User: The target is a Roadblock/LAMTOR2 domain-containing protein from the TACK group.

Target sequence: MAIDYEFIYTFSEELLNLDSSLRWIGISNKYGVLINVEQREGLKPLMSEEESEEYAAAAVSRYRTRVKFQSKIGKLNYAVGRYENVTRITVPISNDYFLLLTIDKEKNYDDLINKMIIPFITKNRNKFHFENLND

Starting nanobody, numbered sequentially along the chain: QVQLQESGGGLVQPGGSLRLSCAASGSISSIIAMGWYRQDPGKGRELVALILGSGRLRYAGSVKGRFTISRDNAKNTVYLEMSSLKPEDTAVYYCNAFIVIRSGRLDEFWGQGTQVTVSS

Co-folded model of the target and the binder:
């Protein structure tokens, strides 16, 4: 199942612009490979490109561990790592793609995720699976 | 259309070495990631090694220091040099690639798989 690569770029740019507290976003496949990254202009990266790739792999691995109990406690909507200087969030887009976020430490992440990020993902979810593009 | 062609599997004794190769051909615009996964019977595929488009390498912890992945960019080919092989490395090894094809679409491709058996 193919996906339009230009859409991934557009999706990422629009997502970064949903709120000023978004510092960095990454789109990862189900193997933890970053397929696109956007960072807010004017901020120095806290992590190198290599460290960000390593983080993405770890985040997807942690997601697989966390969904083990979904039949008992329900669907995992997102996961949060609260650090002293930033908050990092993993939100599944689909079974095959994941959104990784870094946001300002003082932002109310629950409101951001539930009121802006998840609705944006839901609006665009179907574009991550273009079945007719491989004809 | 993109195809992945693998070669290099086989039977070796513990401590031995093998080299796998995988060539990508077809309507390729760019390669986002390319590398190897392996699968034991009845289990899911697990990462062995990847090369990202940036050139960054990723290895599973169980193979670090024993396996080396490399790429020939001119041939769109990746190699997996496997040394100090152990019985637990026995699996079907699959080439995998995430590729933007010339139509502008990103898609995932798999090779046919090659058996690696480490046994005395």
């Amino acid at each position: 199942m193919a996906i339009d690569y230009e859409f991934i770029y557009t999706f990422s740019e629009e997502l970064l612009n949903l709120d000023s507290s978004l510092r960095w976003i990454g789109i990862s496949n189900k193997y933890g490979v970053l397929i696109n990254v956007e960072q807010r202009e004017g901020l120095k990266p806290l992590m190198s490109e290599e460290e960000s790739e390593e983080y993405a792999a770890a985040a997807v691995s942690r997601y697989r561990t966390r969904v083990k109990f979904q039949s008992k406690i329900g669907k995992l909507n997102y996961a949060v790592g609260r650090y002293e200087n930033v908050t990092r969030i993993t939100v599944p887009i689909s079974n095959d793609y994941f959104l990784l976020l870094t946001i300002d430490k003082e932002k109310n992440y629950d409101d951001l995720i539930n009121k802006m990020i998840i609705p944006f993902i839901t609006k665009n979810r179907n574009k991550f699976h273009f079945e007719n593009l491989n004809d | 259309q993109v195809q992945l062609q693998e070669s290099g599997g086989g039977l070796v004794q513990p401590g031995g070495s093998l080299r796998l190769s995988c060539a990508a051909s077809g309507s390729i615009s760019s390669i986002i990631a390319m590398g190897w996964y392996r699968q034991d019977p009845g289990k899911g595929r697990e990462l062995v090694a990847l090369i990202l488009g940036s050139g960054r390498l990723r290895y599973a912890g169980s193979v670090k220091g024993r396996f080396t992945i490399s790429r020939d960019n001119a041939k769109n080919t990746v190699y997996l040099e496997m040394s100090s092989l152990k019985p637990e490395d026995t699996a079907v090894y699959y080439c995998n690639a995430f590729i933007v094809i010339r139509s502008g679409r990103l898609d995932e491709f798999w090779g046919q798989g090659t058996q690696v058996t480490v046994s005395s």

Expert: All structures and outcomes discussed here are computed predictions, unverified by measurement.

User: In the binder's CDR3, F98 rests against target N29, and D107 against target A2. Estimate whether F98E+D107E improves, impairs or maintains binding.

Expert: It is predicted to impair binding severely, and the mutant has no reliable placement on the target. Burying a charge in place of an aromatic ring may be costly, though the two mutations cannot be judged separately.

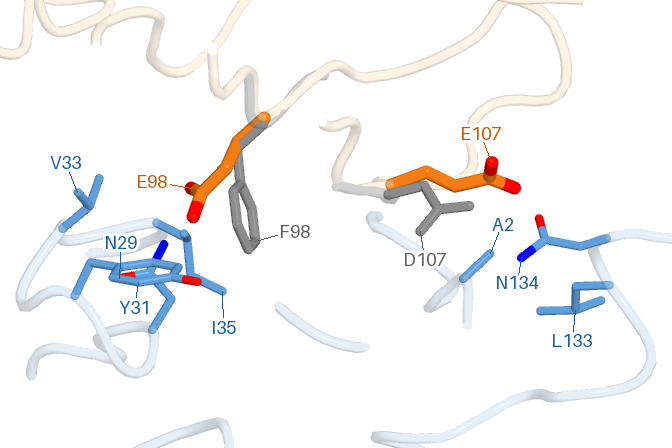
F98E+D107E overlaid on the parent's pose near target A2, N29 and I35, with old side chains gray, new ones orange and target residues blue. Each close-up shows one of several predicted models, with close polar atoms joined by dashes; a bond that most other predictions lack is treated as absent in the text.

User: Binder L52, in CDR2, touches target E53. Is L52K a gain or a loss?

Expert: A predicted loss, leaving the binding geometry uncertain. Lysine could pair with the glutamate, but in this sequence it may crowd the positive charge of binder R56.

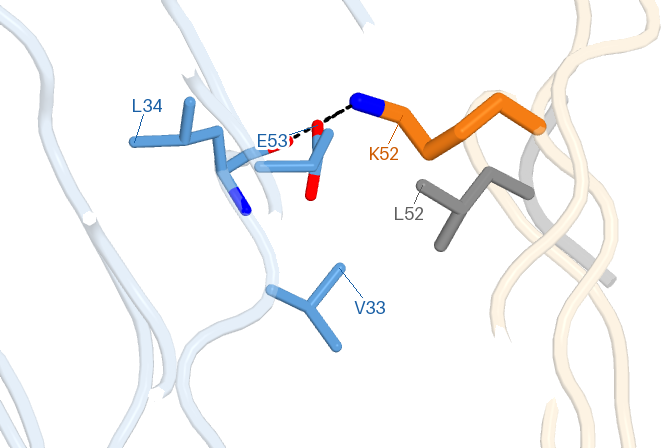
L52K beside target V33, L34 and E53.

User: In CDR2, R56 lies against target E50 and E53, while R58 hydrogen-bonds to the backbone of target Y31 and G32. Should R56K+R58K keep, gain or lose binding?

Expert: It is expected to lose a great deal, and no dependable complex emerges. Both charges survive, so arginine's reach or hydrogen bonding may matter at one or both sites.

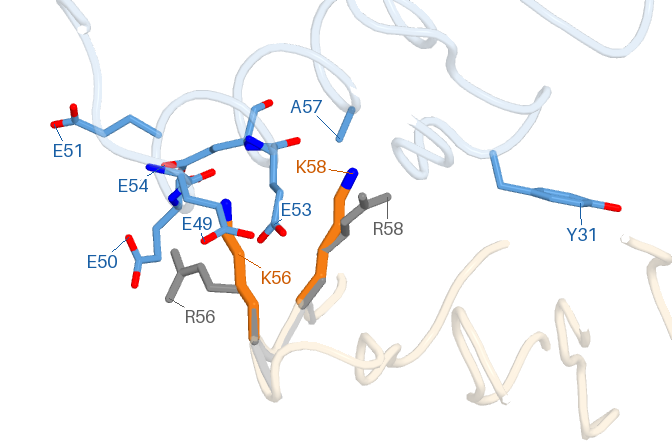
R56K+R58K overlaid on the parent's pose near target Y31, E50 and E53.

User: CDR3's L106 contacts target Y5 and I35 and shares a backbone hydrogen bond with target I3. With R56 also changing, how would R56H+L106P fare against the parent sequence?

Expert: Likely worse, with no settled docking. Proline lacks an amide hydrogen and could disrupt the backbone pairing, although the shorter histidine may contribute too.

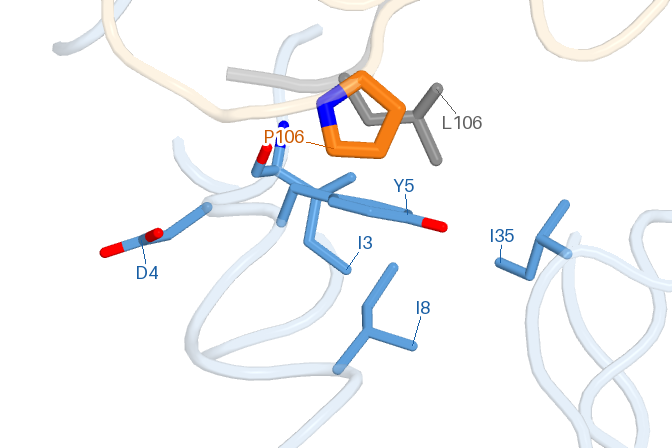
L106P overlaid on the parent's pose near target I3, Y5 and I35.

User: L52A+L106G trims the leucine facing target E53 and the one facing target Y5 and I35. Is binding impaired?

Expert: Yes, in the prediction, and the new contacts are unclear. Both mutations remove nonpolar surface, and glycine may also loosen CDR3. Either could be responsible.

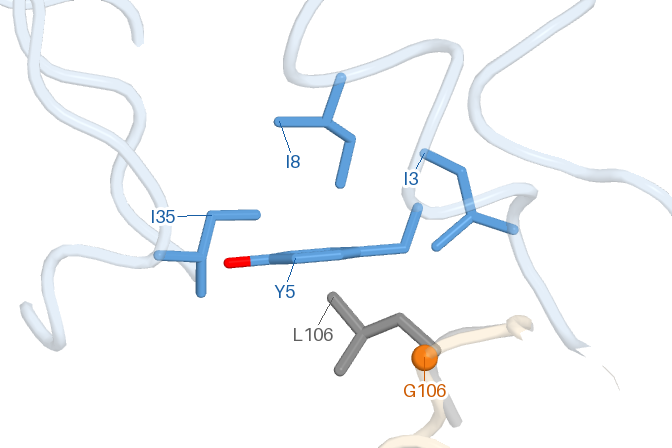
L106G overlaid on the parent's pose near target Y5, I8 and I35.

User: R105, in CDR3, touches target A2 and L133. Is R105G a favourable change?

Expert: No, it is predicted to be unfavourable. The mutant cannot be placed with confidence, perhaps because glycine leaves nothing to pack against the target and makes the loop more flexible.

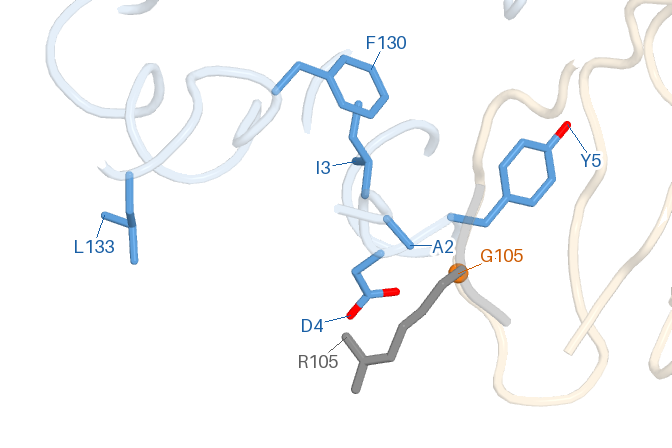
R105G near target A2, F130 and L133.

User: L50, in CDR2, only grazes target V33. Estimate whether L50M improves, impairs or maintains binding.

Expert: It sharply impairs predicted binding, with no trustworthy bound arrangement. So light a contact does not explain so large an effect, though leucine's branched shape may matter here.

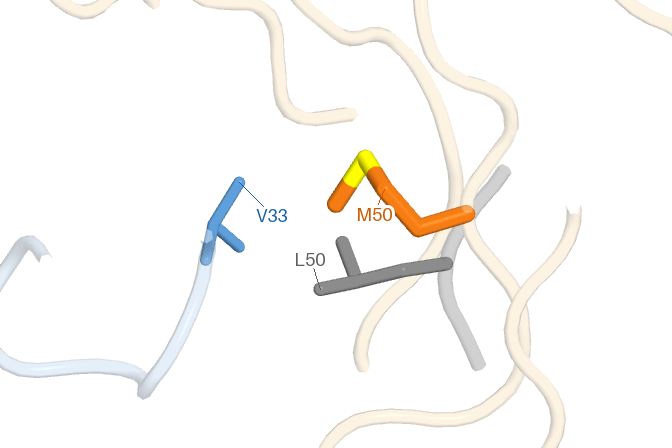
L50M beside target V33.

User: Back at binder R105, next to target A2 and L133, is R105L a gain or a loss?

Expert: A predicted gain, and R105L enters the parent sequence. Leucine keeps the contact with target A2 and meets F130 in place of L133. These neighbours are nonpolar, which plausibly suits leucine better than either a charged side chain or none.

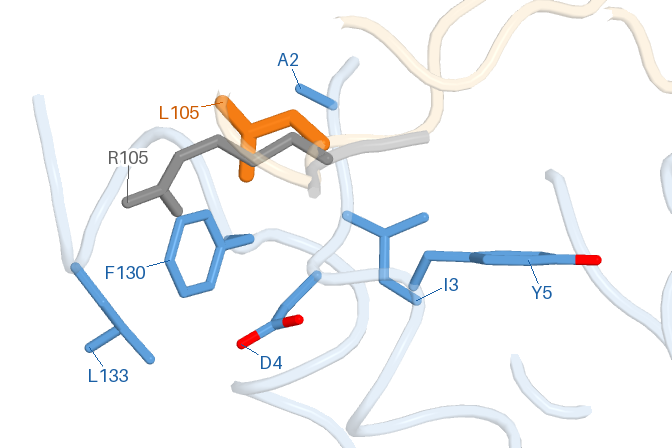
R105L among target A2, F130 and L133.

User: Next door in CDR3, G104 forms a backbone hydrogen bond with target Y5. Should G104I keep, gain or lose binding?

Expert: It is expected to lose heavily, and its position on the target becomes uncertain. A bulky, branched side chain may clash or resist the backbone shape that this bond requires.

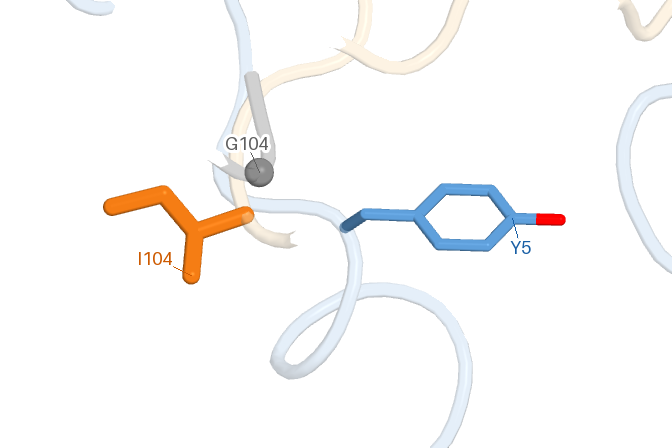
G104I beside target Y5.

User: CDR1's I32 sits against target Y5 and I35. Were the binder to carry I32L, how would it fare?

Expert: Likely on par with the parent sequence, which stays unchanged. Leucine keeps both contacts, and binder A33 now touches target V33. The two similarly sized hydrophobic residues seem interchangeable here.

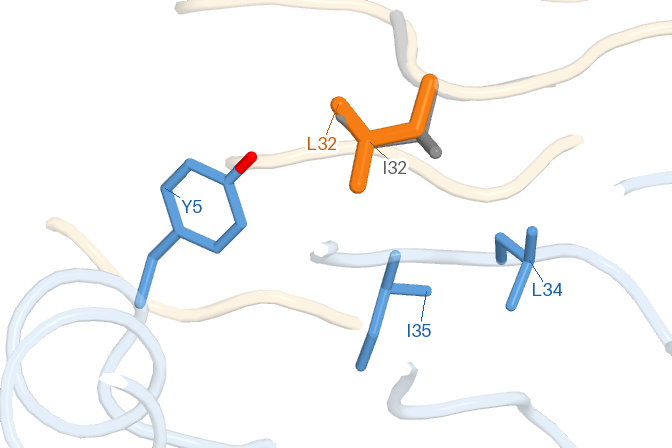
I32L near target Y5, L34 and I35.

User: CDR2's S54 brushes target E53, while CDR3's E108 touches and hydrogen-bonds to target Y31. Is binding impaired by S54G+E108D?

Expert: No, predicted binding is preserved, though the pair is not adopted. Neither new residue holds a steady target contact, and binder I32 and F98 lose target Y5 and Y97, respectively. Gains elsewhere may compensate: binder A33 and F98 reach target V33, and binder R56 forms a salt bridge with target E53.

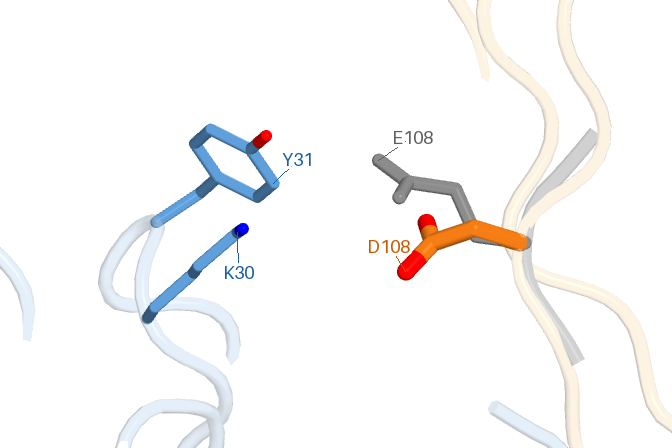
E108D near target K30 and Y31.

User: Binder R56 lies along target E50 and E53, and binder L105 against target A2 and F130. Is R56P+L105M favourable?

Expert: Likely neutral, so the parent sequence stands. Proline touches target E49 instead, methionine adds target I3 and D4, and binder F98 loses target I35 and Y97. The gains and losses may cancel.

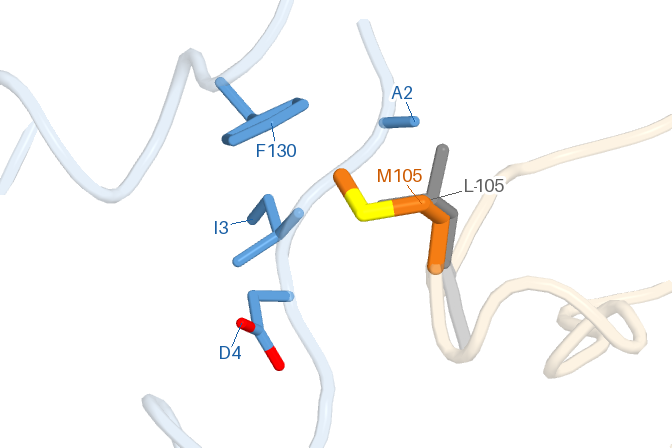
L105M among target A2, I3, D4 and F130.

User: In the current parent sequence, F98 contacts target N29, I35 and Y97. Estimate whether F98I improves, impairs or maintains binding.

Expert: It greatly improves predicted binding, and F98I is carried forward with R105L. Isoleucine settles on target V33 and I35. Elsewhere, binder L50 packs against target V33, binder L106 reaches target I8, and binder R56 gains a salt bridge to target E53, while binder E108 loses its hydrogen bond to target Y31. A smaller side chain that is still hydrophobic may let the whole face seat more closely.

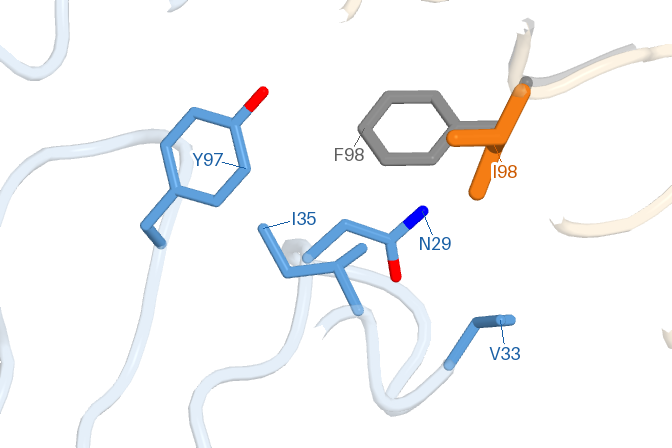
F98I among target N29, V33, I35 and Y97.

User: Binder R56 now touches target E49, E50 and E53, forming salt bridges with E49 and E53. Is R56K a gain or a loss?

Expert: A predicted loss. Lysine retains only the contact and salt bridge with target E49. Since the charge is unchanged, spanning the three helix residues may count for more than simply being positive.

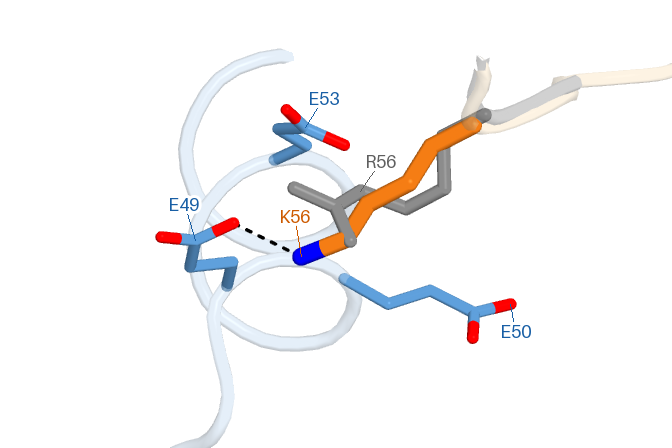
R56K facing target E49, E50 and E53.

User: Binder E108 now only skims target N29 and Y31. Should E108D alone keep, gain or lose binding?

Expert: It is expected to lose binding. Aspartate makes no lasting target contact, binder L50 loses target V33, and binder I98 loses target I35. The shorter side chain may shift the seating of the hydrophobic patch. The earlier neutral result came with S54G and F98, so context seems to matter.

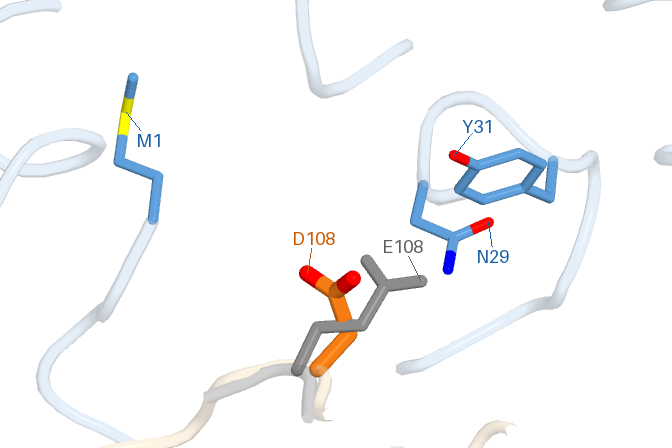
E108D near target M1, N29 and Y31.

User: Binder L52 still rests on target E53. How would L52W fare against the parent sequence?

Expert: Likely worse. Tryptophan touches target V33 and E53 and hydrogen-bonds to the latter, so the contacts do not explain the decline. Its bulk may be awkward to accommodate.

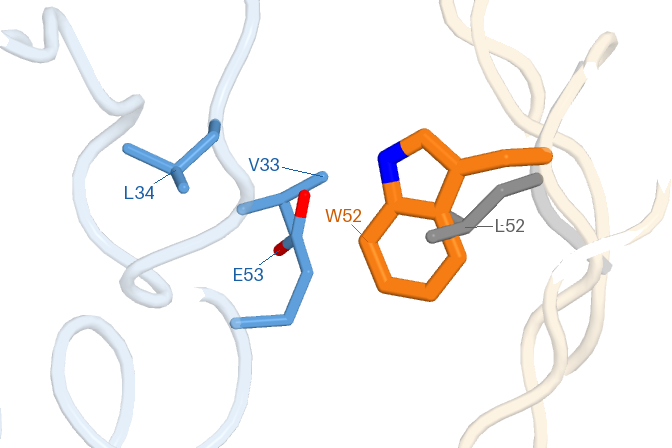
L52W beside target V33, L34 and E53.

User: L52K+R56I replaces both that leucine and the arginine bridging target E49 and E53. Is binding impaired?

Expert: No, predicted binding is enhanced, and both mutations join the parent sequence. K52 touches target V33, forms a salt bridge with E53 and hydrogen-bonds to the backbone of L34. Binder I56 spans target E49, E50 and E53 without a charge.

L52K alone fared worse earlier, so removing the arginine may free lysine to pair with target E53. However, R105L and F98I are also present now, and neither new mutation can be credited separately.

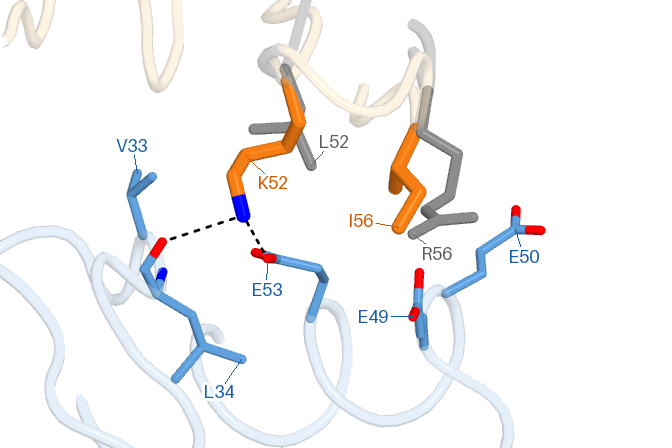
L52K+R56I near target V33, L34, E49, E50 and E53.

User: Binder L50 packs against target V33, and binder E108 lightly touches target N29 and Y31. Is L50E+E108D favourable?

Expert: No, it is predicted to be strongly unfavourable, with no well-defined complex. A carboxylate against valine is probably costly, but E108D was already harmful alone and may share the blame.

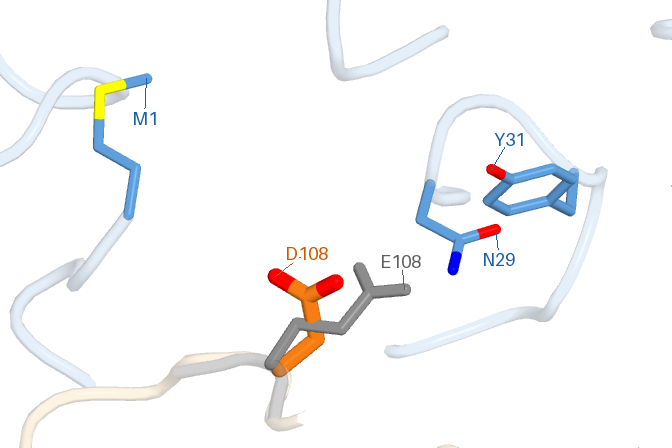
E108D overlaid on the parent's pose near target M1, N29 and Y31.

User: Which design is best overall?

Expert: The nanobody carrying L52K+R56I+F98I+R105L. It is predicted to bind far better than the starting sequence, with a confidently modelled interface.

Final sequence: QVQLQESGGGLVQPGGSLRLSCAASGSISSIIAMGWYRQDPGKGRELVALIKGSGILRYAGSVKGRFTISRDNAKNTVYLEMSSLKPEDTAVYYCNAIIVIRSGLLDEFWGQGTQVTVSS

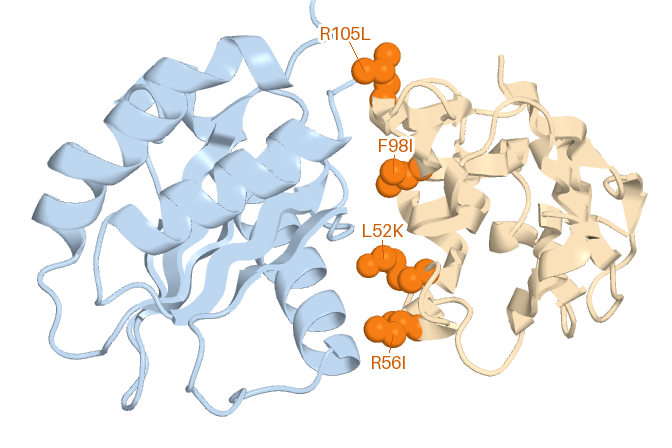
The whole final complex, with the target pale blue, the binder pale orange and side chains that differ from the start as orange spheres.

User: What does this target want from a binder?

Expert: The predictions favour a CDR3 that pairs with the target's N-terminal backbone, binder G104 with target Y5 and binder L106 with target I3. Between them, position 105 prefers a nonpolar side chain such as leucine.

They also favour aliphatic packing on target V33 and I35, supplied by binder I98 and, at V33, by binder L50. Binder I32 and V100 cover target Y5, with leucine tolerated at 32. Framework Y37 and W110 meet target Y31, though no mutant tests them.

At the target's acidic helix, the preferred combination is binder K52, paired with target E53, and an uncharged I56 lying across the glutamates.

The predictions argue against bulk at binder position 104, glycine at 105, methionine at 50, tryptophan at 52, lysine at 56 and shortening E108 once I98 is present. Acidic residues at 50 or 98, proline or glycine at 106 and lysine at 58 also look risky, although that evidence comes only from double mutants.